# Fitting a nanobody to a PPOX class F420-dependent oxidoreductase

This site on an Actinomycetota PPOX class F420-dependent oxidoreductase posed a mixed chemical problem. A binder had to cover a greasy helical face and also meet nearby strands, where nonpolar side chains lay among charges and backbone groups that are costly to bury unpaired.

Target: MPPTFADIAKSRYVLLTTFTKDGRPKPTPIWAAPDRDRLLVITEEKSWKVKRIRNNPQIMLAACDVRGRPKSDPVEATAAILDKSHTAAVYDAIGKRYGILGRVFNWFSKLRGGMENNVGLELRPAR

Starting nanobody: EVQLVESGGGLVQPGRSLTLSCAASGFTVSNALMGWYRQAPGKQRELVAAILKGGGFYADSVKGRFTISRDNAKNSIYLQMNSLRPEDTALYYCARIKLYSDGPPDYYWGQGTQVTVSS

Modelled complex:
């Protein structure tokens, strides 16, 4: 049976695939924290994945291991870039999902300017 | 080549103390994010404590009992474990933790040192 978005959301690590303008897939492993019916992600605002999402919010998600090797077939989803006012809440969600390592990650990221340089993504099931 | 060599494990009675050591080579520990993980039988490996520069972080189950520290001259990290309990029984791993801005960390692992707390 193909996986659902909810199945992917249970995975500790998620493989996020964004697409170039000419349709080439660009997979990256991410930390994703469940929040109701969506997943929250913190990432660099100036990253290529954010640029790709601005151009094409259609994405694919798969469960993956810590090295990004897929553990499931991909499912269609959509991504939206959250307003910067949500960045603190997204960090909190990551910290809650990943325990002490999540808190260390948040601390490290904020020391390197993450509140200024990072942005939240929300990932939702495809329509 | 990065290497991490743990030592100091053993069998101890509840309430006693142990100090674990981890000697690093192939990199300097002074600016690295370093941690101690443990894995009890039948359980997943968990982060116990982490150190970055002057800050230490602890799992709730060990706060007040365990202290992580670093000796830059010896390129080593330590875990002082006081008031040991049977539930602290586990294989303890030293790790270098490589964080990325938005994804899963990478790890360099030591071989592990066994700590057994039993009457």
């Amino acid at each position: 049976m193909p996986p659902t978005f909810a199945d992917i959301a249970k995975s500790r690590y998620v493989l996020l695939t964004t697409f170039t303008k000419d349709g080439r897939p660009k997979p990256t492993p991410i930390w994703a924290a469940p929040d109701r019916d969506r997943l929250l992600v913190i990432t660099e605002e100036k990253s290529w994945k954010v640029k790709r999402i601005r151009n094409n919010p259609q994405i694919m998600l798969a469960a993956c291991d810590v090295r990004g090797r897929p553990k499931s077939d991909p499912v269609e989803a959509t991504a939206a870039i959250l307003d910067k006012s949500h960045t603190a809440a997204v960090y909190d969600a990551i910290g809650k999902r990943y325990g002490i390592l999540g808190r260390v990650f948040n601390w490290f990221s904020k020391l390197r300017g993450g509140m200024e340089n990072n942005v939240g993504l929300e990932l939702r099931p495809a329509r | 080549e990065v290497q991490l060599v743990e030592s100091g494990g053993g069998l101890v009675q509840p309430g006693r103390s142990l100090t674990l050591s981890c000697a690093a080579s192939g990199f300097t520990v002074s600016n690295a994010l370093m941690g101690w993980y443990r894995q009890a039988p039948g359980k997943q490996r968990e982060l116990v404590a982490a150190i970055l520069k002057g800050g230490g972080f602890y799992a709730d189950s060990v706060k007040g009992r365990f202290t992580i520290s670093r000796d830059n001259a010896k390129n080593s990290i330590y875990l002082q474990m006081n008031s040991l309990r049977p539930e602290d029984t586990a294989l303890y791993y030293c790790a270098r933790i490589k964080l990325y801005s938005d994804g899963p960390p990478d790890y360099y692992w030591g071989q592990g040192t066994q700590v057994t707390v039993s009457s």

All structures and binding outcomes here were computed, with nothing measured. Residues are numbered sequentially along each chain, without an antibody scheme.

## I97->P

The first mutant put proline at CDR3's I97, which rested against target L101. It came out far behind the starting nanobody in the prediction. No reliable pose emerged; proline may have distorted the base of the loop.

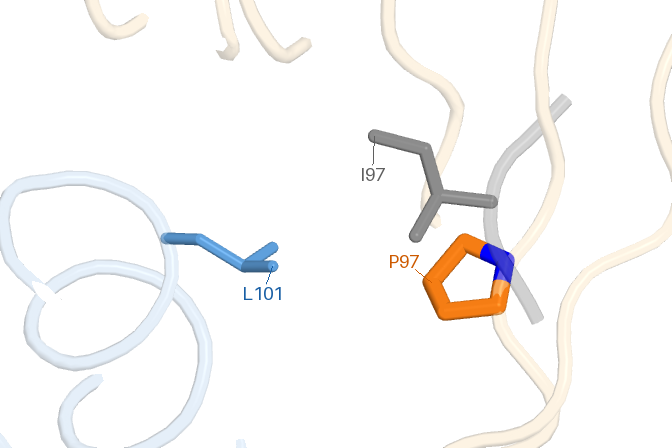
I97->P near target L101, with the old side chain gray, the new one orange and target residues blue. These views use one predicted model apiece and draw its polar contacts as dashes; the text counts only contacts that most of the models share.

## G55->K

In CDR2, lysine replaced G55, which had no consistent target contact. The swap was computed to be strongly favorable, and this mutant became the working design. K55 lay against target W107, probably covering the indole with its methylene groups.

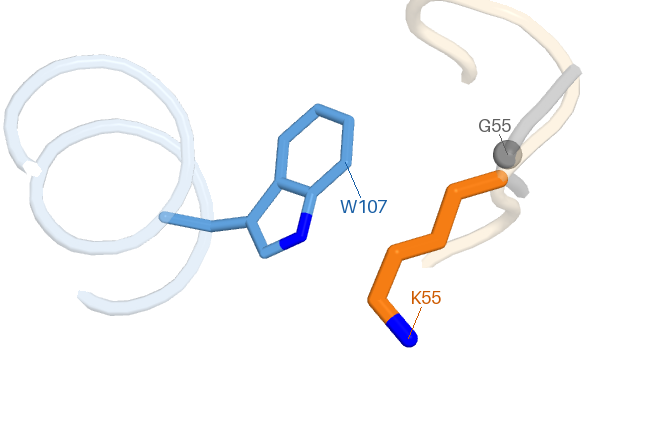
G55->K beside target W107.

## Y100->G

CDR3's Y100, which only grazed target F105, was cut back to glycine. This mutant came out ahead in the prediction and was carried forward. G100 still grazed F105, but binder F57, L99 and D102 picked up target R103, W31 and I30, respectively, while some packing on target F108, T43 and V66 disappeared. Glycine perhaps let the loop resettle.

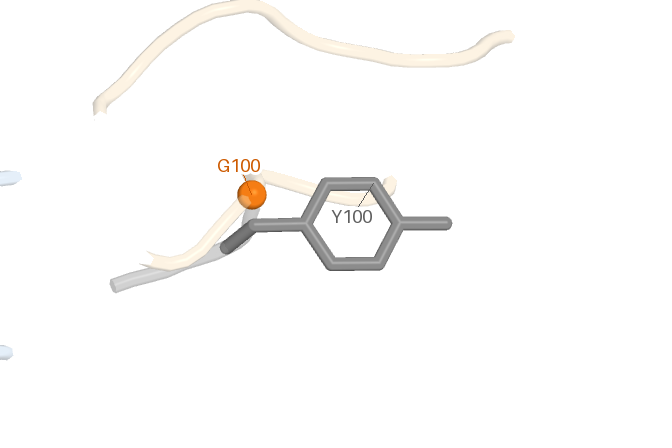
Y100->G, with no target residue close enough to draw.

## G103->Y

Tyrosine went in at CDR3's G103, which brushed target W31 and F105. The prediction put it far behind the working design. The ring reached target T28 and P29, while binder D102 lost target I30. The loop may have needed glycine's small size or backbone freedom.

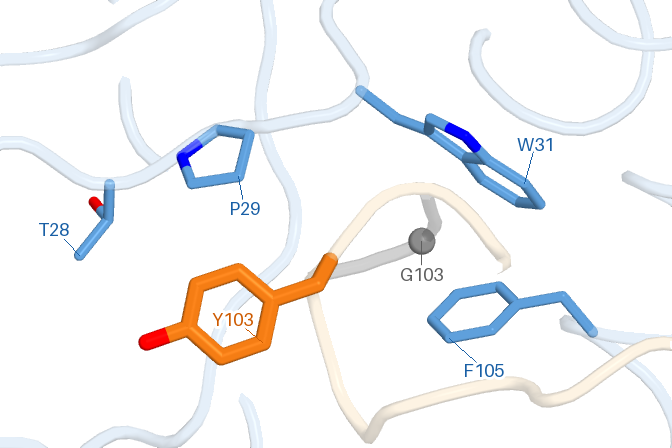
G103->Y among target T28, P29, W31 and F105.

## Y58->G and D102->I

This mutant changed CDR2's Y58, whose backbone hydrogen-bonded to target R103, and CDR3's D102. The aspartate touched target I30, paired backbones with W31, hydrogen-bonded to T43 and formed a salt bridge with K49. Together the swaps were computed to be strongly unfavorable. G58 kept its bond, whereas I102 traded the polar network for packing on target W31 and F105. That trade was a plausible cost, although glycine could also have loosened CDR2.

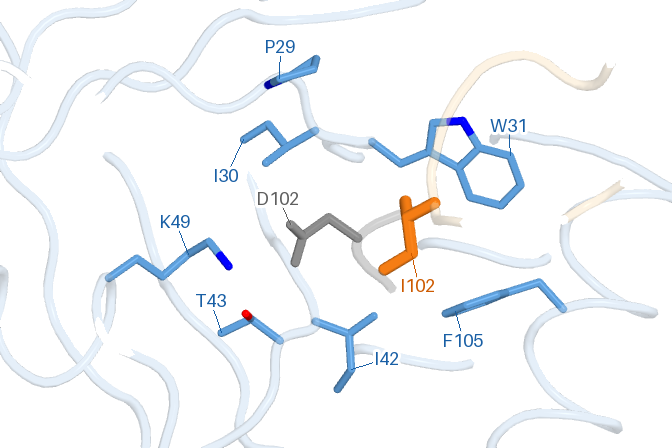
D102->I with target I30, W31, T43, K49 and F105.

## P104->G and P105->R

Both CDR3 prolines were replaced: P104 sat against target Y13, P29, I30 and W31, and P105 against target Y13, V66 and L101. The pair fell behind in the prediction. G104 made backbone hydrogen bonds to Y13 and W31, while R105 bonded to the P29 backbone and touched V66. The new bonds apparently did not repay the lost packing and rigidity.

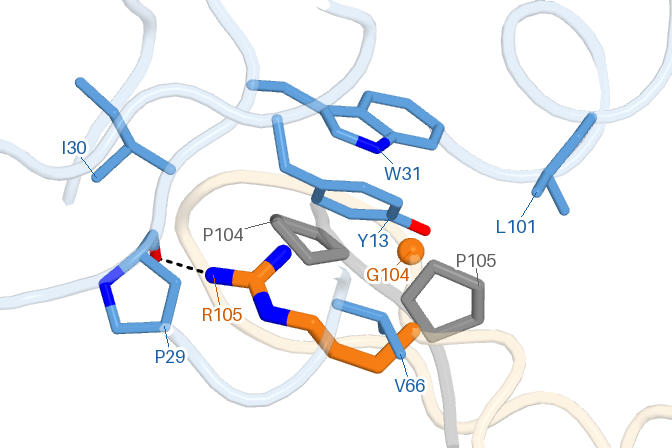
P104->G and P105->R near target Y13, P29, W31 and V66.

## L99->M

Methionine replaced CDR3's L99, which contacted target W31, L101 and F105. The computed result was essentially level, so leucine stayed. M99 met target F105 and F108, and gains and losses around the interface seemed to cancel.

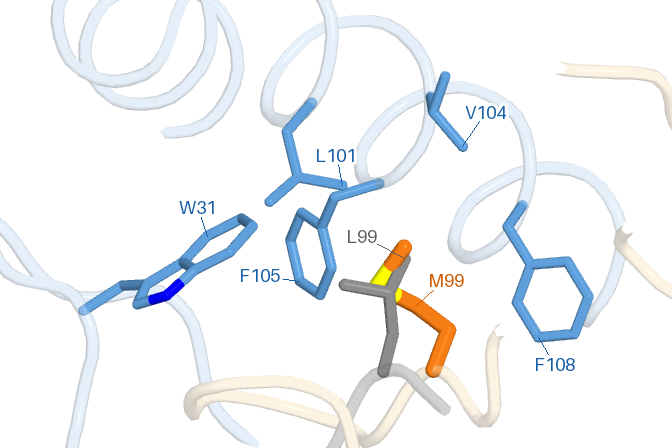
L99->M with target W31, L101, F105 and F108.

## D106->S

CDR3's D106, salt-bridged to target R67, became serine. The prediction hardly moved, and the working design kept aspartate. S106 had no lasting contact, suggesting that the bridge contributed little, as is common when water competes for the charges.

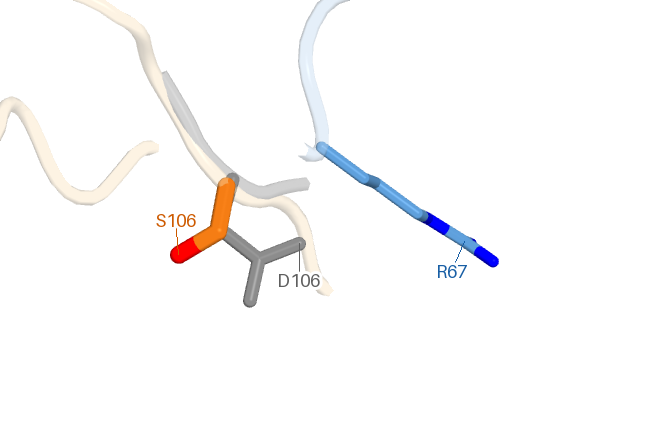
D106->S beside target R67.

## G103->M and P104->L

These CDR3 swaps replaced G103, lightly touching target W31 and F105, and P104, seated on target Y13, P29, I30 and W31. The mutant landed far behind in the prediction. M103 found no steady partner, L104 touched target Y13 and V66, and binder D102 lost its hydrogen bonds to target W31 and T43. Either swap could have displaced the loop.

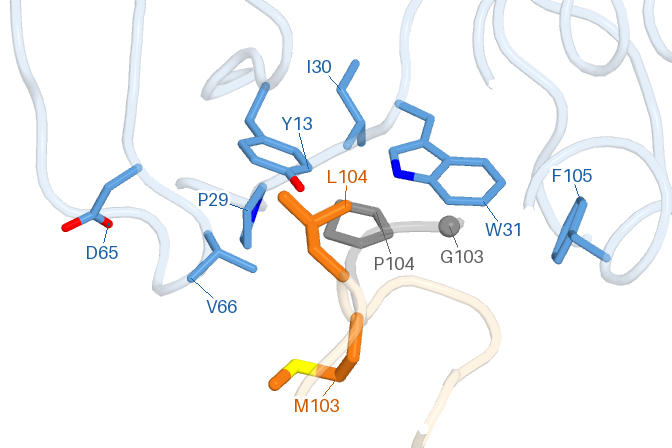
G103->M and P104->L near target Y13, W31, V66 and F105.

## Y107->R

Arginine took the place of CDR3's Y107, which skimmed target L101. The swap was computed to be roughly neutral and was not kept. R107 merely brushed target Y13 and V66, so neither side chain appeared to bear much load.

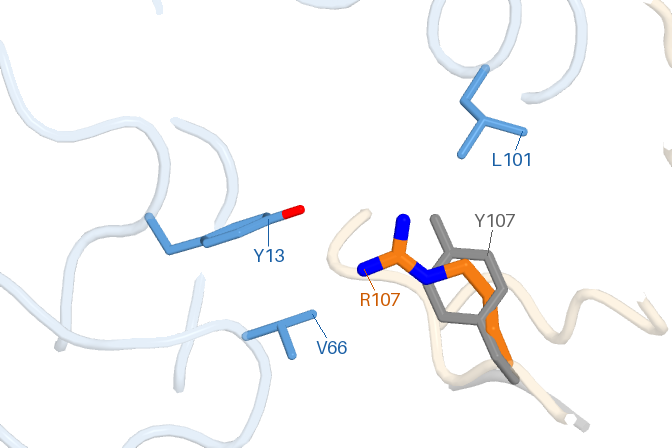
Y107->R with target Y13, V66 and L101.

## L52->I and P104->I

Isoleucine replaced both CDR2's L52, against target W107 and F108, and CDR3's P104, against target Y13, P29, I30 and W31. Computation found the combination strongly unfavorable. Both positions kept their partners, but target W31 lost its packing with binder L99 and its backbone bond with binder D102. Beta branching at either position may have shifted the fit.

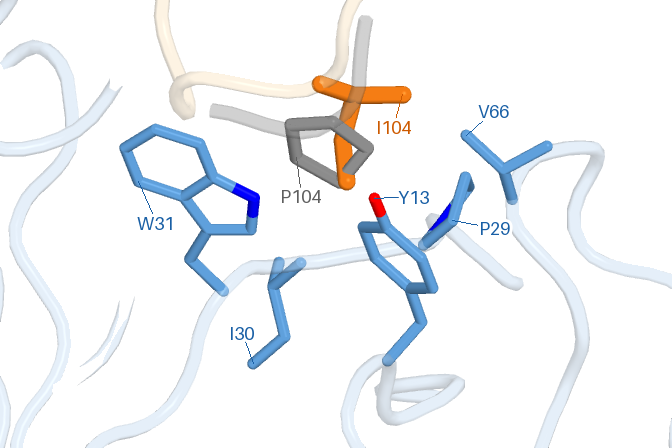
P104->I among target Y13, P29, I30 and W31.

## D102->T and P104->F

In CDR3, threonine replaced D102, with its polar links to target W31, T43 and K49, and phenylalanine replaced P104 on target Y13, P29, I30 and W31. The mutant came out ahead in the prediction and became the working design.

T102 packed against target I30 and V41 and hydrogen-bonded to the W31 backbone, while binder S101 took up a hydrogen bond to K49. F104 kept proline's partners and added target V66. Broader nonpolar coverage with polar groups still paired was a likely reason, though neither swap was tested alone.

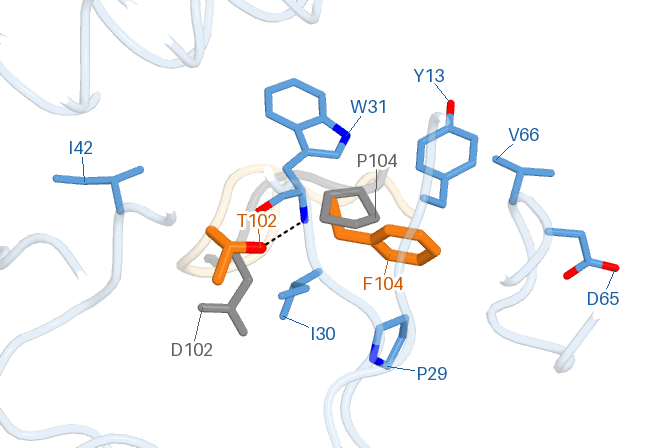
D102->T and P104->F with target Y13, P29, I30, W31 and V66.

## L99->F

CDR3's L99, now against target L101 and F105, was enlarged to phenylalanine. This was computed to be unfavorable. F99 added target V104 and F108, but binder K53 lost F108 and binder Y107 lost target V66. The rigid ring may have crowded its neighbors more than flexible methionine had.

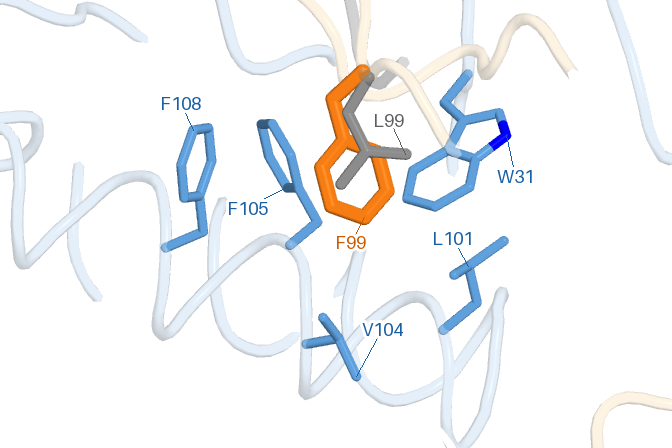
L99->F against target L101, V104, F105 and F108.

## F104->Y

This swap added a hydroxyl to CDR3's F104, which contacted target Y13, P29, I30, W31 and V66. It came out behind the working design in the prediction. Y104 retained that packing and hydrogen-bonded to the target backbone from D65 through G68. The contacts did not explain the setback; stripping water from the hydroxyl was one possible cost.

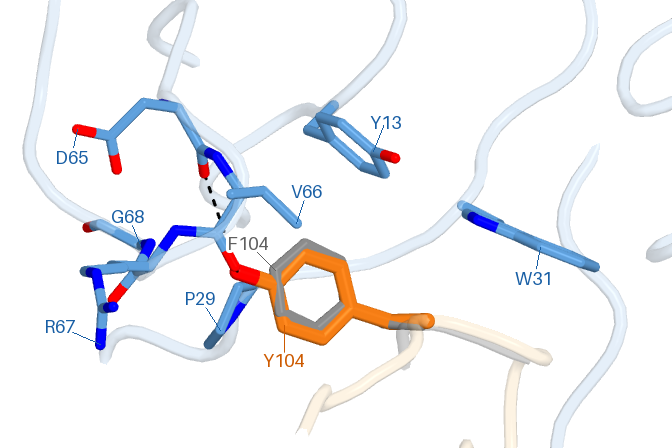
F104->Y beside target Y13, W31 and the D65 to G68 loop.

## T102->G and P105->A

Two CDR3 residues were trimmed: T102, which touched target I30 and V41 and bonded to the W31 backbone, and P105, which leaned on W31. The prediction placed this mutant far behind. G102 still made a backbone bond to W31 but lacked threonine's packing, and A105 only grazed target V66 and L101. Binder S101 also lost target E44 and K49. Together the swaps probably left the loop slack and underpacked.

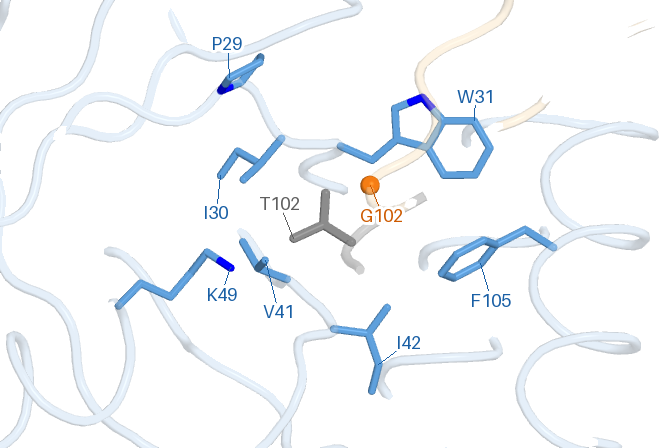
T102->G with target I30, W31, V41 and K49.

## G55->K, Y100->G, D102->T and P104->F together

The best design carried these four swaps and came out far ahead of the start in the prediction, with a confidently modelled interface.

Final nanobody: EVQLVESGGGLVQPGRSLTLSCAASGFTVSNALMGWYRQAPGKQRELVAAILKGKGFYADSVKGRFTISRDNAKNSIYLQMNSLRPEDTALYYCARIKLGSTGFPDYYWGQGTQVTVSS

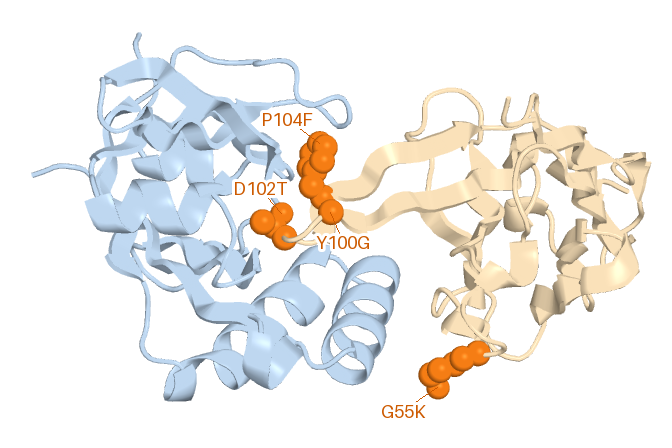
The final complex, with the target pale blue, the binder pale orange and side chains differing from the start as orange spheres.

On the target's helical face, from I100 to F108, the predictions favored nonpolar coverage. Binder L33, L47, L52, F57, I97 and L99 supplied it, joined by K53 and K55, with lysine at 55 much preferred to glycine.

On the strands, they favored a small hydrogen-bonding threonine at binder 102 together with a nonpolar phenylalanine ring at 104, supported by S101 and P105, with glycines at 100 and 103. Every modelled pose that lost the bond from binder 102 to the target W31 backbone fared much worse, although keeping it was no guarantee. Binder 106 and 107 tolerated the swaps tried.

The predictions argued against proline at binder 97, phenylalanine at 99, bulk at 103, a ring hydroxyl at 104, and trimming 102 and 105 together. Extra contacts alone were a poor guide to predicted binding.